Interface mutations in a minibinder designed against ribosomal protein uS7

The target was small ribosomal subunit protein uS7: MSRRHVAEKRIILPDMKYNSILLSRFINNIMKAGKKAVAEKIVYSALNKIEKKHSVDPYQTFNNAMHNVKPHLEVTSVRVGGANYQVPTHVDERRGYALASRWIINAASKRSEKMMIDKLAEELFEASNNRGVAIKKKEDTHKMAEANKAFSHFSPKKMK

The starting design was a 64-residue minibinder: MTSEEILNRLLEIILFLNKQSDAMHEEVEEQGDDEELHKAIDAFFLGLYNGVEDIGDAVDRRDQ

Folding the sequences together gives this model.
């Protein structure tokens, strides 16, 4: 194997408030190590702001945002015969939600609201309505994969 | 500073730490992928994340 990935070897516990594995994984994408109590507070604060500002179910909004941003295709760079190719690759469900998490967090960072927690809340709300920068990133990723489908036979499924 | 203002600042710090950790690991991968250097970087950033948690704990004690 040419590269070893850090394998997930820990059981992921659901979050304490909504009992959601998906939300727990999103919290883990906010903060990469430690006990992550701060990341939990941040995410719950953002969800509370969604509920108060927009009068919607905050968890359902989060869930819809994640489903809307999740890709099923991406491009990866594959070296064949000394050349690099952009190859469309299937995205499994777990990686799709990880990408969605990162895209939402990155998109929130680019927003104009004063406080970062407000940026996160608004990006989640917009994504739940199929709008915003994270949704644009998903759409662009799919367009890139489609544009490169001629290279699909180079797929990085070399693992045995 | 209010608890919310502190929490916002900690989020900004956390996101910066994530970017720096990723950048350092990527550079190590490009320059020979030294496992001991990866471990040292992980230990360093864990210490920084634990510092963030210490601030969070202090805010919690102040609030309660």
């Amino acid at each position: 194997m040419s590269r070893r990935h850090v394998a997930e070897k820990r059981i992921i516990l659901p979050d304490m408030k909504y009992n959601s594995i998906l939300l727990s994984r999103f919290i883990n994408n906010i903060m990469k190590a430690g006990k992550k109590a701060v990341a939990e507070k941040i995410v719950y604060s953002a969800l509370n702001k969604i509920e108060k500002k927009h009068s919607v179910d905050p968890y359902q909004t989060f869930n819809n945002a994640m489903h809307n941003v999740k890709p099923h295709l991406e491009v990866t760079s594959v070296r064949v015969g000394g050349a690099n190719y952009q190859v469309p690759t299937h995205v499994d469900e777990r990686r799709g939600y990880a990408l969605a998490s990162r895209w939402i967090i990155n998109a929130a960072s680019k927003r104009s609201e004063k406080m970062m927690i407000d940026k996160l809340a608004e990006e989640l709300f917009e994504a739940s309505n199929n709008r915003g920068v994270a949704i644009k990133k998903k759409e662009d990723t799919h367009k890139m994969a489609e544009a490169n489908k001629a290279f699909s036979h180079f797929s990085p499924k070399k693992m045995k | 500073m209010t608890s919310e203002e502190i929490l916002n600042r900690l989020l900004e710090i956390i996101l910066f730490l994530n970017k720096q950790s990723d950048a350092m690991h990527e550079e190590v991968e490009e320059q020979g992928d030294d496992e001991e250097l990866h471990k040292a970087i992980d230990a360093f950033f864990l210490g920084l994340y634990n510092g963030v948690e210490d601030i969070g704990d202090a805010v919690d004690r102040r609030d309660q």

The site on the target combined helical residues, including Ile30, Val38, Lys41, Ile42, Met116 and Ile117, with a lysine-rich loop running from Met31 to Lys36. The binder faced it with two helices. Every structure and outcome described here was predicted by computer, and none was measured at the bench. Each step mutated the binder, starting from the best design so far, and was judged against that design.

The first step changed Asn8 to Ser in the first helix. The asparagine lay against target Met115 and Ile117 and hydrogen-bonded to the backbone of Met116 and Ile117. The mutation was predicted to strengthen binding and was carried forward. Serine kept those hydrogen bonds while resting on target Met115 and Met116, and binder Glu12 also reached Met116, although binder Ile14 left target Val38. A shorter polar side chain may have let the helix settle closer.

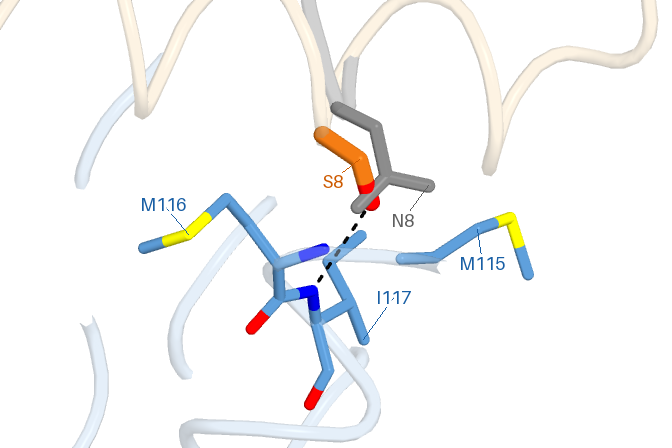
Binder Asn8 (gray) to Ser (orange), with target Met115, Met116 and Ile117 (blue). Each close-up shows one of several predicted models, with close polar atoms joined by dashes; the text follows the consensus of the predictions, so the two can differ.

Further along that helix, Ser21, which had no steady contact with the target, was changed to Arg. Predicted binding stayed about the same, and serine was retained. The arginine only grazed target Lys32, whose salt bridge with binder Asp22 disappeared, perhaps disturbed by the added positive charge.

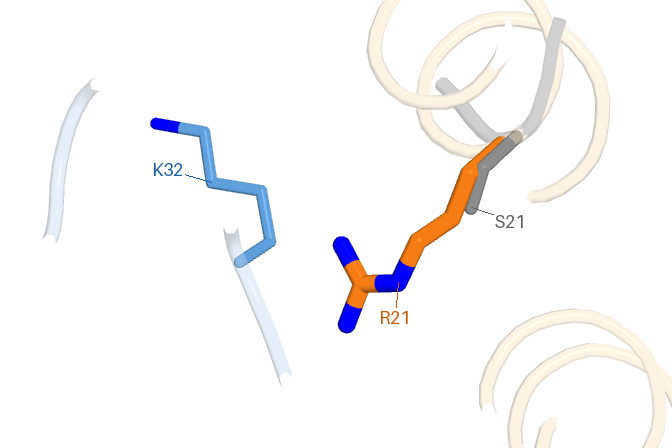
Ser21 to Arg, with target Lys32.

Leu10 to Ala shortened a first-helix side chain that rested on target Val38. The calculation disfavored it. Alanine scarcely reached Val38, and although binder Ile14 regained that residue, binder Leu7 lost target Ile117 and binder Val52 lost target Met31. Leucine probably provided nonpolar cover that a methyl group could not.

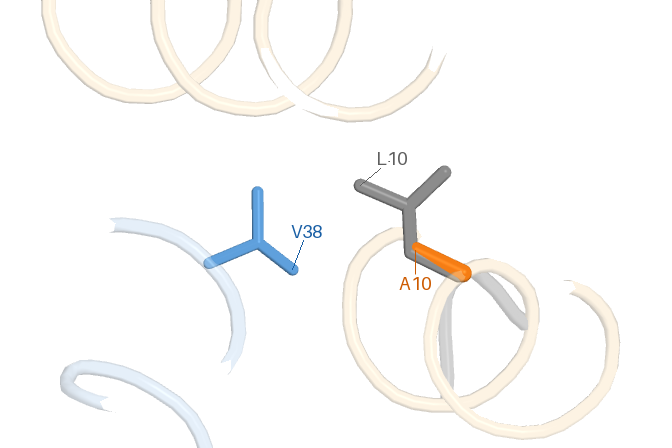
Leu10 to Ala, with target Val38.

The next step combined Leu7 to Val, Leu15 to Pro and, in the second helix, Gly56 to Trp. Leu7 had touched target Lys41 and Ile117, Leu15 had touched target Ile105, and Gly56 had brushed target Val38 and Lys41. The result was a large predicted loss, with no reliable placement of the binder. Proline can break a helix and tryptophan needs far more room than glycine, but the effects could not be separated.

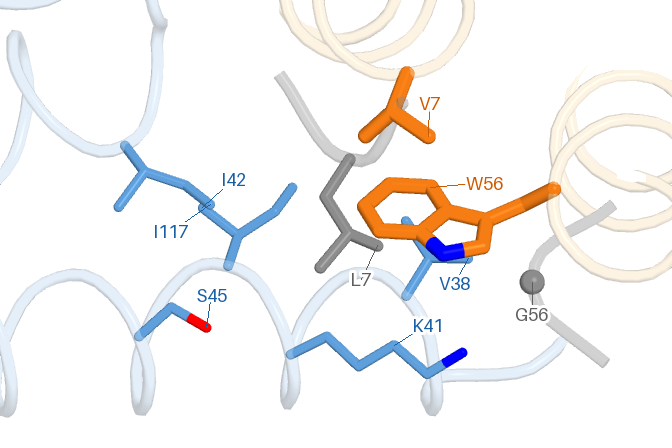
Leu7 to Val and Gly56 to Trp, with target Val38, Lys41, Ile42, Ser45 and Ile117.

Glu4 to Ile, Glu12 to Val and Ile14 to Leu were made together in the first helix. Glu4 had formed a salt bridge with target Lys49 and touched Met115, Glu12 had lain on target Met116, and Ile14 on target Ile30 and Met31. The set was predicted to weaken binding greatly, and the complex could not be modelled with confidence. Lost charge pairing or altered packing may have contributed, but no single mutation could be blamed.

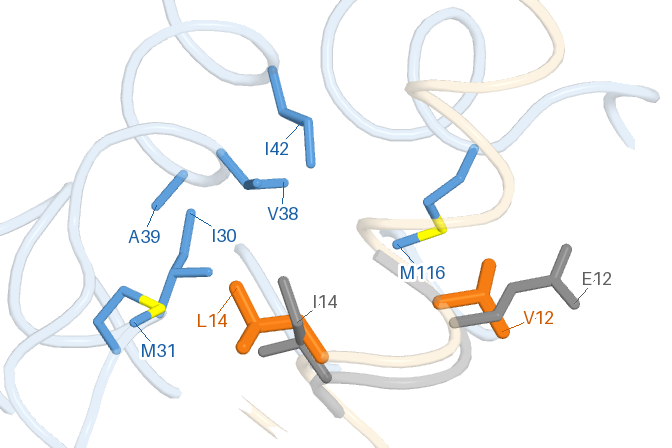
Ile14 to Leu and Glu12 to Val, with target Ile30, Met31, Val38, Ile42 and Met116.

In the second helix, Glu53 was shortened to Asp. The glutamate lay across target Met31 and Lys35 through Val38, hydrogen-bonding to the backbone of Lys36, Ala37 and Val38. The change was predicted to be harmless, without benefit, and was not kept. Aspartate added a hydrogen bond to the backbone of target Lys35 but packed only against that residue, and binder Asp22 lost its salt bridge. Better hydrogen bonding may have balanced these losses.

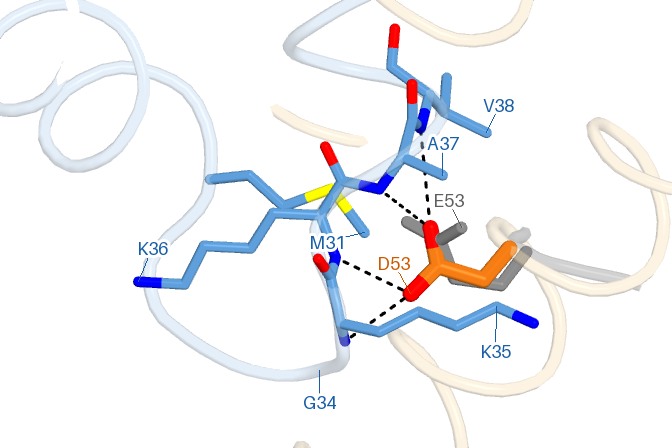
Glu53 to Asp, with target Met31 and Gly34 through Val38.

Val52 to Leu enlarged the neighboring residue, which touched target Met31 and Val38. The calculation was indifferent, so valine stayed. Leucine made only a glancing contact with Val38, suggesting that the interface depended little on packing at this position.

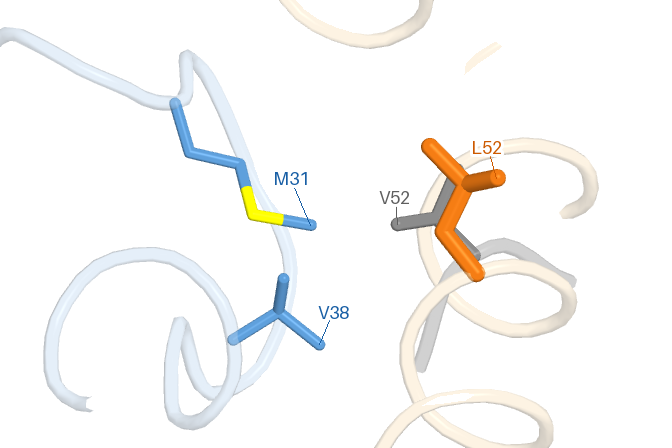
Val52 to Leu, with target Met31 and Val38.

Leu7 to Ile altered the shape, but not the size, of the side chain against target Lys41 and Ile117. It was predicted to weaken binding. Isoleucine kept both contacts and added target Ile42, yet binder Ser8 lost its hydrogen bond to the backbone of target Met116. Branching close to the main chain may have nudged the adjacent serine out of position.

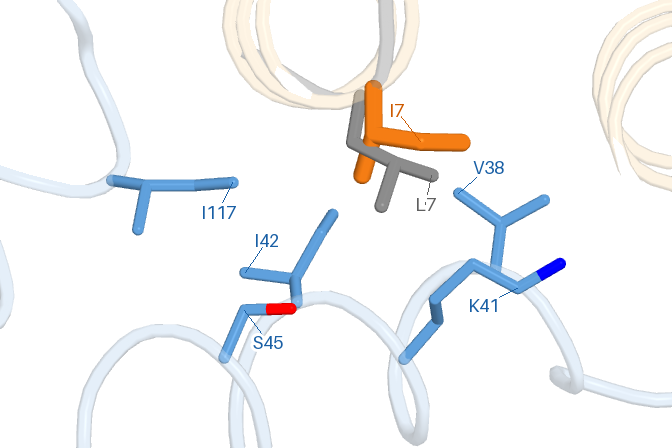
Leu7 to Ile, with target Val38, Lys41, Ile42, Ser45 and Ile117.

Ile14, which sat in the first helix against target Ile30 and Met31, was then changed to His. The calculation strongly disfavored this. Histidine kept target Met31 and hydrogen-bonded to the backbone of Lys32, but gave up Ile30. Binder Tyr49 and Val52 also came away from Met31. A polar ring probably suited this hydrophobic patch poorly, and a new salt bridge between binder Glu12 and target Lys119 did not compensate.

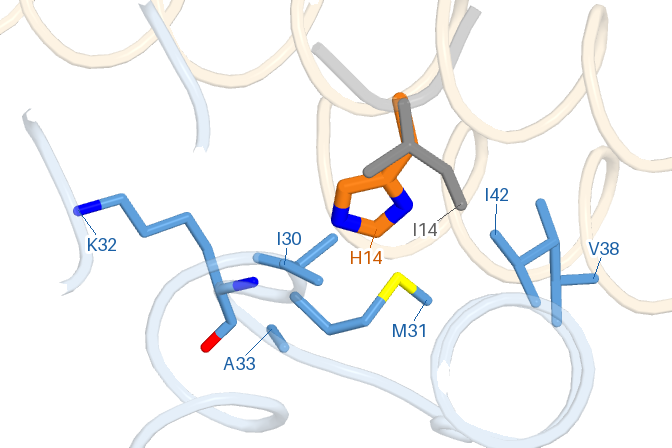
Ile14 to His, with target Ile30 through Ala33, Val38 and Ile42.

Another step joined Leu7 to Met, Asn18 to Gln and Gly56 to Ile. Asn18, in the first helix, had hydrogen-bonded to the backbone of target Ile30 and leaned on Lys32. Leu7 had met target Lys41 and Ile117, and Gly56 had skimmed target Val38 and Lys41. Predicted binding fell sharply, and no dependable arrangement of the complex emerged. The longer side chains may have crowded the interface, though their individual shares were unknown.

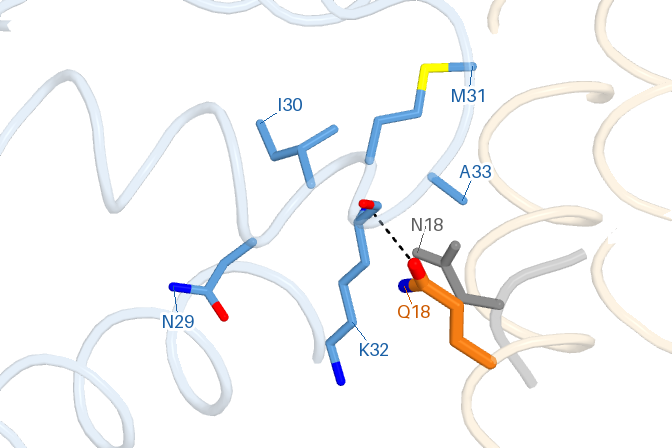
Asn18 to Gln, with target Asn29 through Ala33.

Leu46 to Thr replaced a second-helix residue in light contact with target Ala33 and Gly34. It proved neutral in the calculation and was not adopted. Threonine still brushed Ala33, so this position was probably too peripheral to need a large nonpolar group.

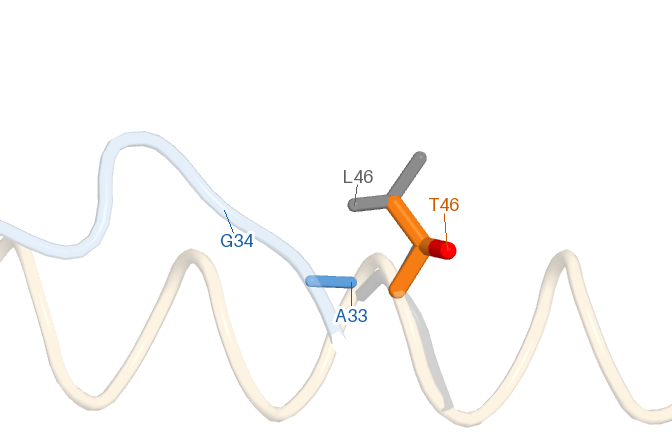
Leu46 to Thr, with target Ala33 and Gly34.

Asn18 to Tyr put an aromatic ring in place of the amide that bonded to target Ile30 and touched Lys32. A large predicted loss followed. Tyrosine lay against Lys32 without the backbone hydrogen bond, and binder Asp22 and Tyr49 both lost that lysine. The site appeared to need a compact polar group that left room for its neighbors.

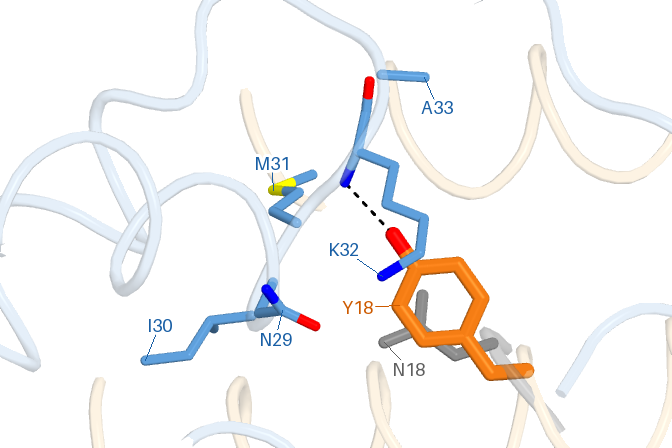
Asn18 to Tyr, with target Asn29 through Ala33.

Leu7 to Val, Leu10 to Glu and Leu11 to Ile were then combined. Leu7 had covered target Lys41 and Ile117, Leu10 target Val38, and Leu11 target Ile30, Ile42 and Met116. Together they were predicted to be very harmful. Val7 traded target Ile117 for Ile42, Glu10 stayed on target Val38, and Ile11 lost target Ile30. Reduced reach and a charge against a nonpolar surface were plausible causes, although neither was isolated.

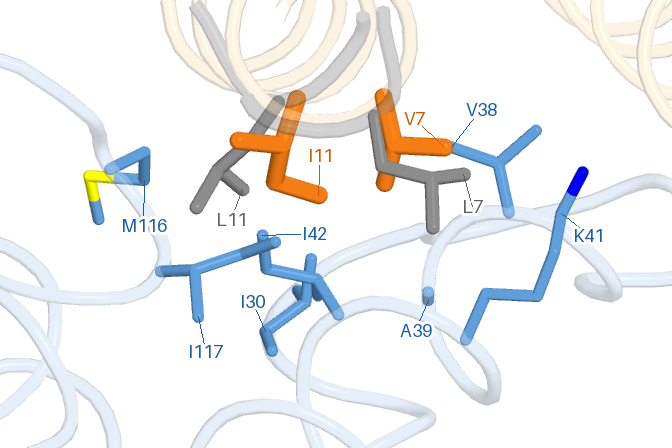
Leu11 to Ile and Leu7 to Val, with target Ile30, Lys41, Ile42, Met116 and Ile117.

In the second helix, Leu37 to Ile was combined with Val52 to Leu and Glu53 to Asp. Leu37 had no consistent target contact, Val52 touched target Met31 and Val38, and Glu53 held the target backbone from Lys36 to Val38. The calculation favored the combination, which became the best design so far. Ile37 remained off the interface, Leu52 grazed target Val38, and Asp53 hydrogen-bonded to the target backbone from Lys35 to Val38 while lying against Lys35 and Lys36. Binder Asp57 gained a salt bridge with target Lys41, and binder Glu4 packed against target Lys49. Two of these mutations had been neutral alone and the third was never isolated, so the gain could have come from Ile37 or from a joint adjustment of the helix.

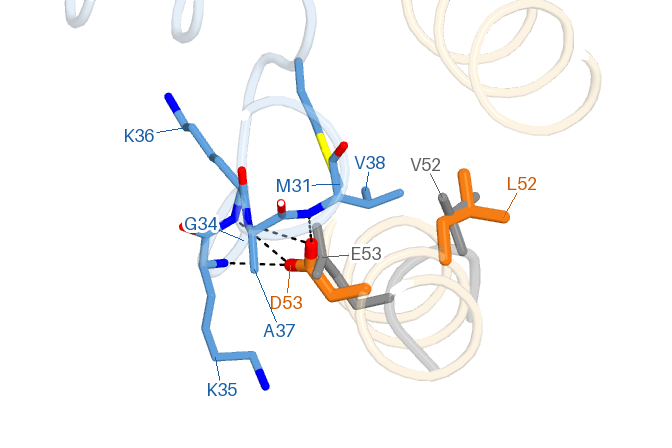
Glu53 to Asp and Val52 to Leu, with target Met31 and Gly34 through Val38.

Ser21 to Arg was repeated on this new background, where serine still had no steady partner on the target. This time it was predicted to be harmful. Arginine pressed against target Lys32 and distant contacts shifted, with binder Leu7 losing target Ile117 and binder Glu12 losing target Met116. The closer approach of like charges might explain why a previously neutral mutation now carried a cost.

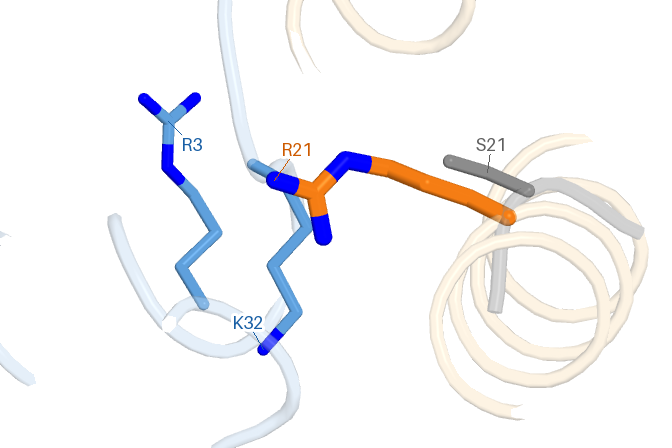
Ser21 to Arg, with target Arg3 and Lys32.

Leu10 to Trp enlarged the side chain covering target Val38. It was predicted to weaken binding substantially. Tryptophan still touched Val38, and binder Asp53 no longer packed against target Lys36, but these contacts hardly explained so large an effect. Taken with the alanine result, it suggested a preference for intermediate size.

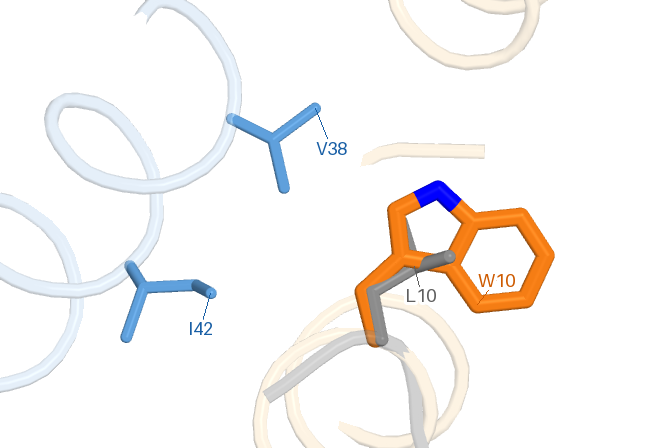
Leu10 to Trp, with target Val38 and Ile42.

Tyr49 to Trp exchanged the second-helix ring lying over target Met31, Lys32 and Ala33. The outcome was a large predicted loss. Tryptophan touched the same residues, and only the packing of binder Glu4 on target Lys49 disappeared. The contacts left the result unexplained, although the broader ring may have fitted the loop less well.

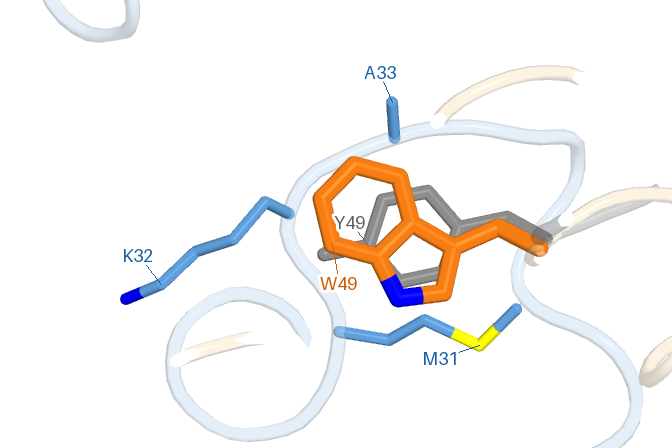
Tyr49 to Trp, with target Met31, Lys32 and Ala33.

The best design overall carried Asn8 to Ser, Leu37 to Ile, Val52 to Leu and Glu53 to Asp. The calculation favored it by a wide margin over the start, and its interface was predicted with confidence.

Its sequence was: MTSEEILSRLLEIILFLNKQSDAMHEEVEEQGDDEEIHKAIDAFFLGLYNGLDDIGDAVDRRDQ

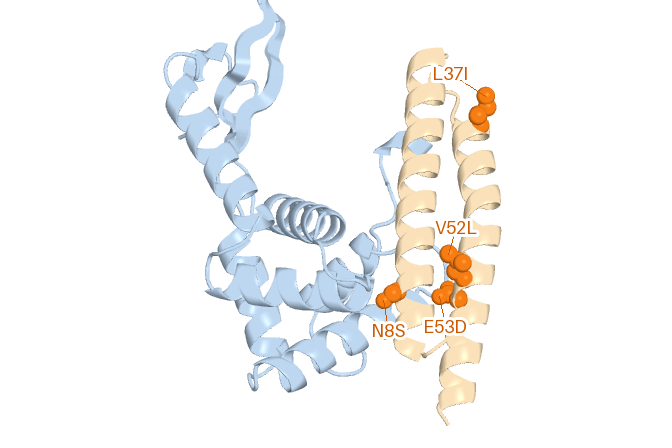
The final complex, with the target in pale blue, the binder in pale orange and the side chains that differ from the start as orange spheres.

Against this target, the predictions favored a first helix with a face of medium-sized aliphatic residues, Leu7, Leu10, Leu11, Ile14 and Leu15, spread over target Ile30, Met31, Val38, Ile42, Ile105, Met116 and Ile117. They favored short polar side chains where the target offered its backbone: Ser8, Asn18 and, alongside its companion mutations, Asp53. Tyrosine was preferred to tryptophan at binder position 49, and the binder's acidic Glu4, Asp22 and Asp57 paired with target lysines, while positions 46 and 52 tolerated the substitutions tried. On the binder, the predictions argued against isoleucine at position 7, very small or very large residues at 10, a polar ring at 14, bulk at 18 and an added positive charge beside target Lys32.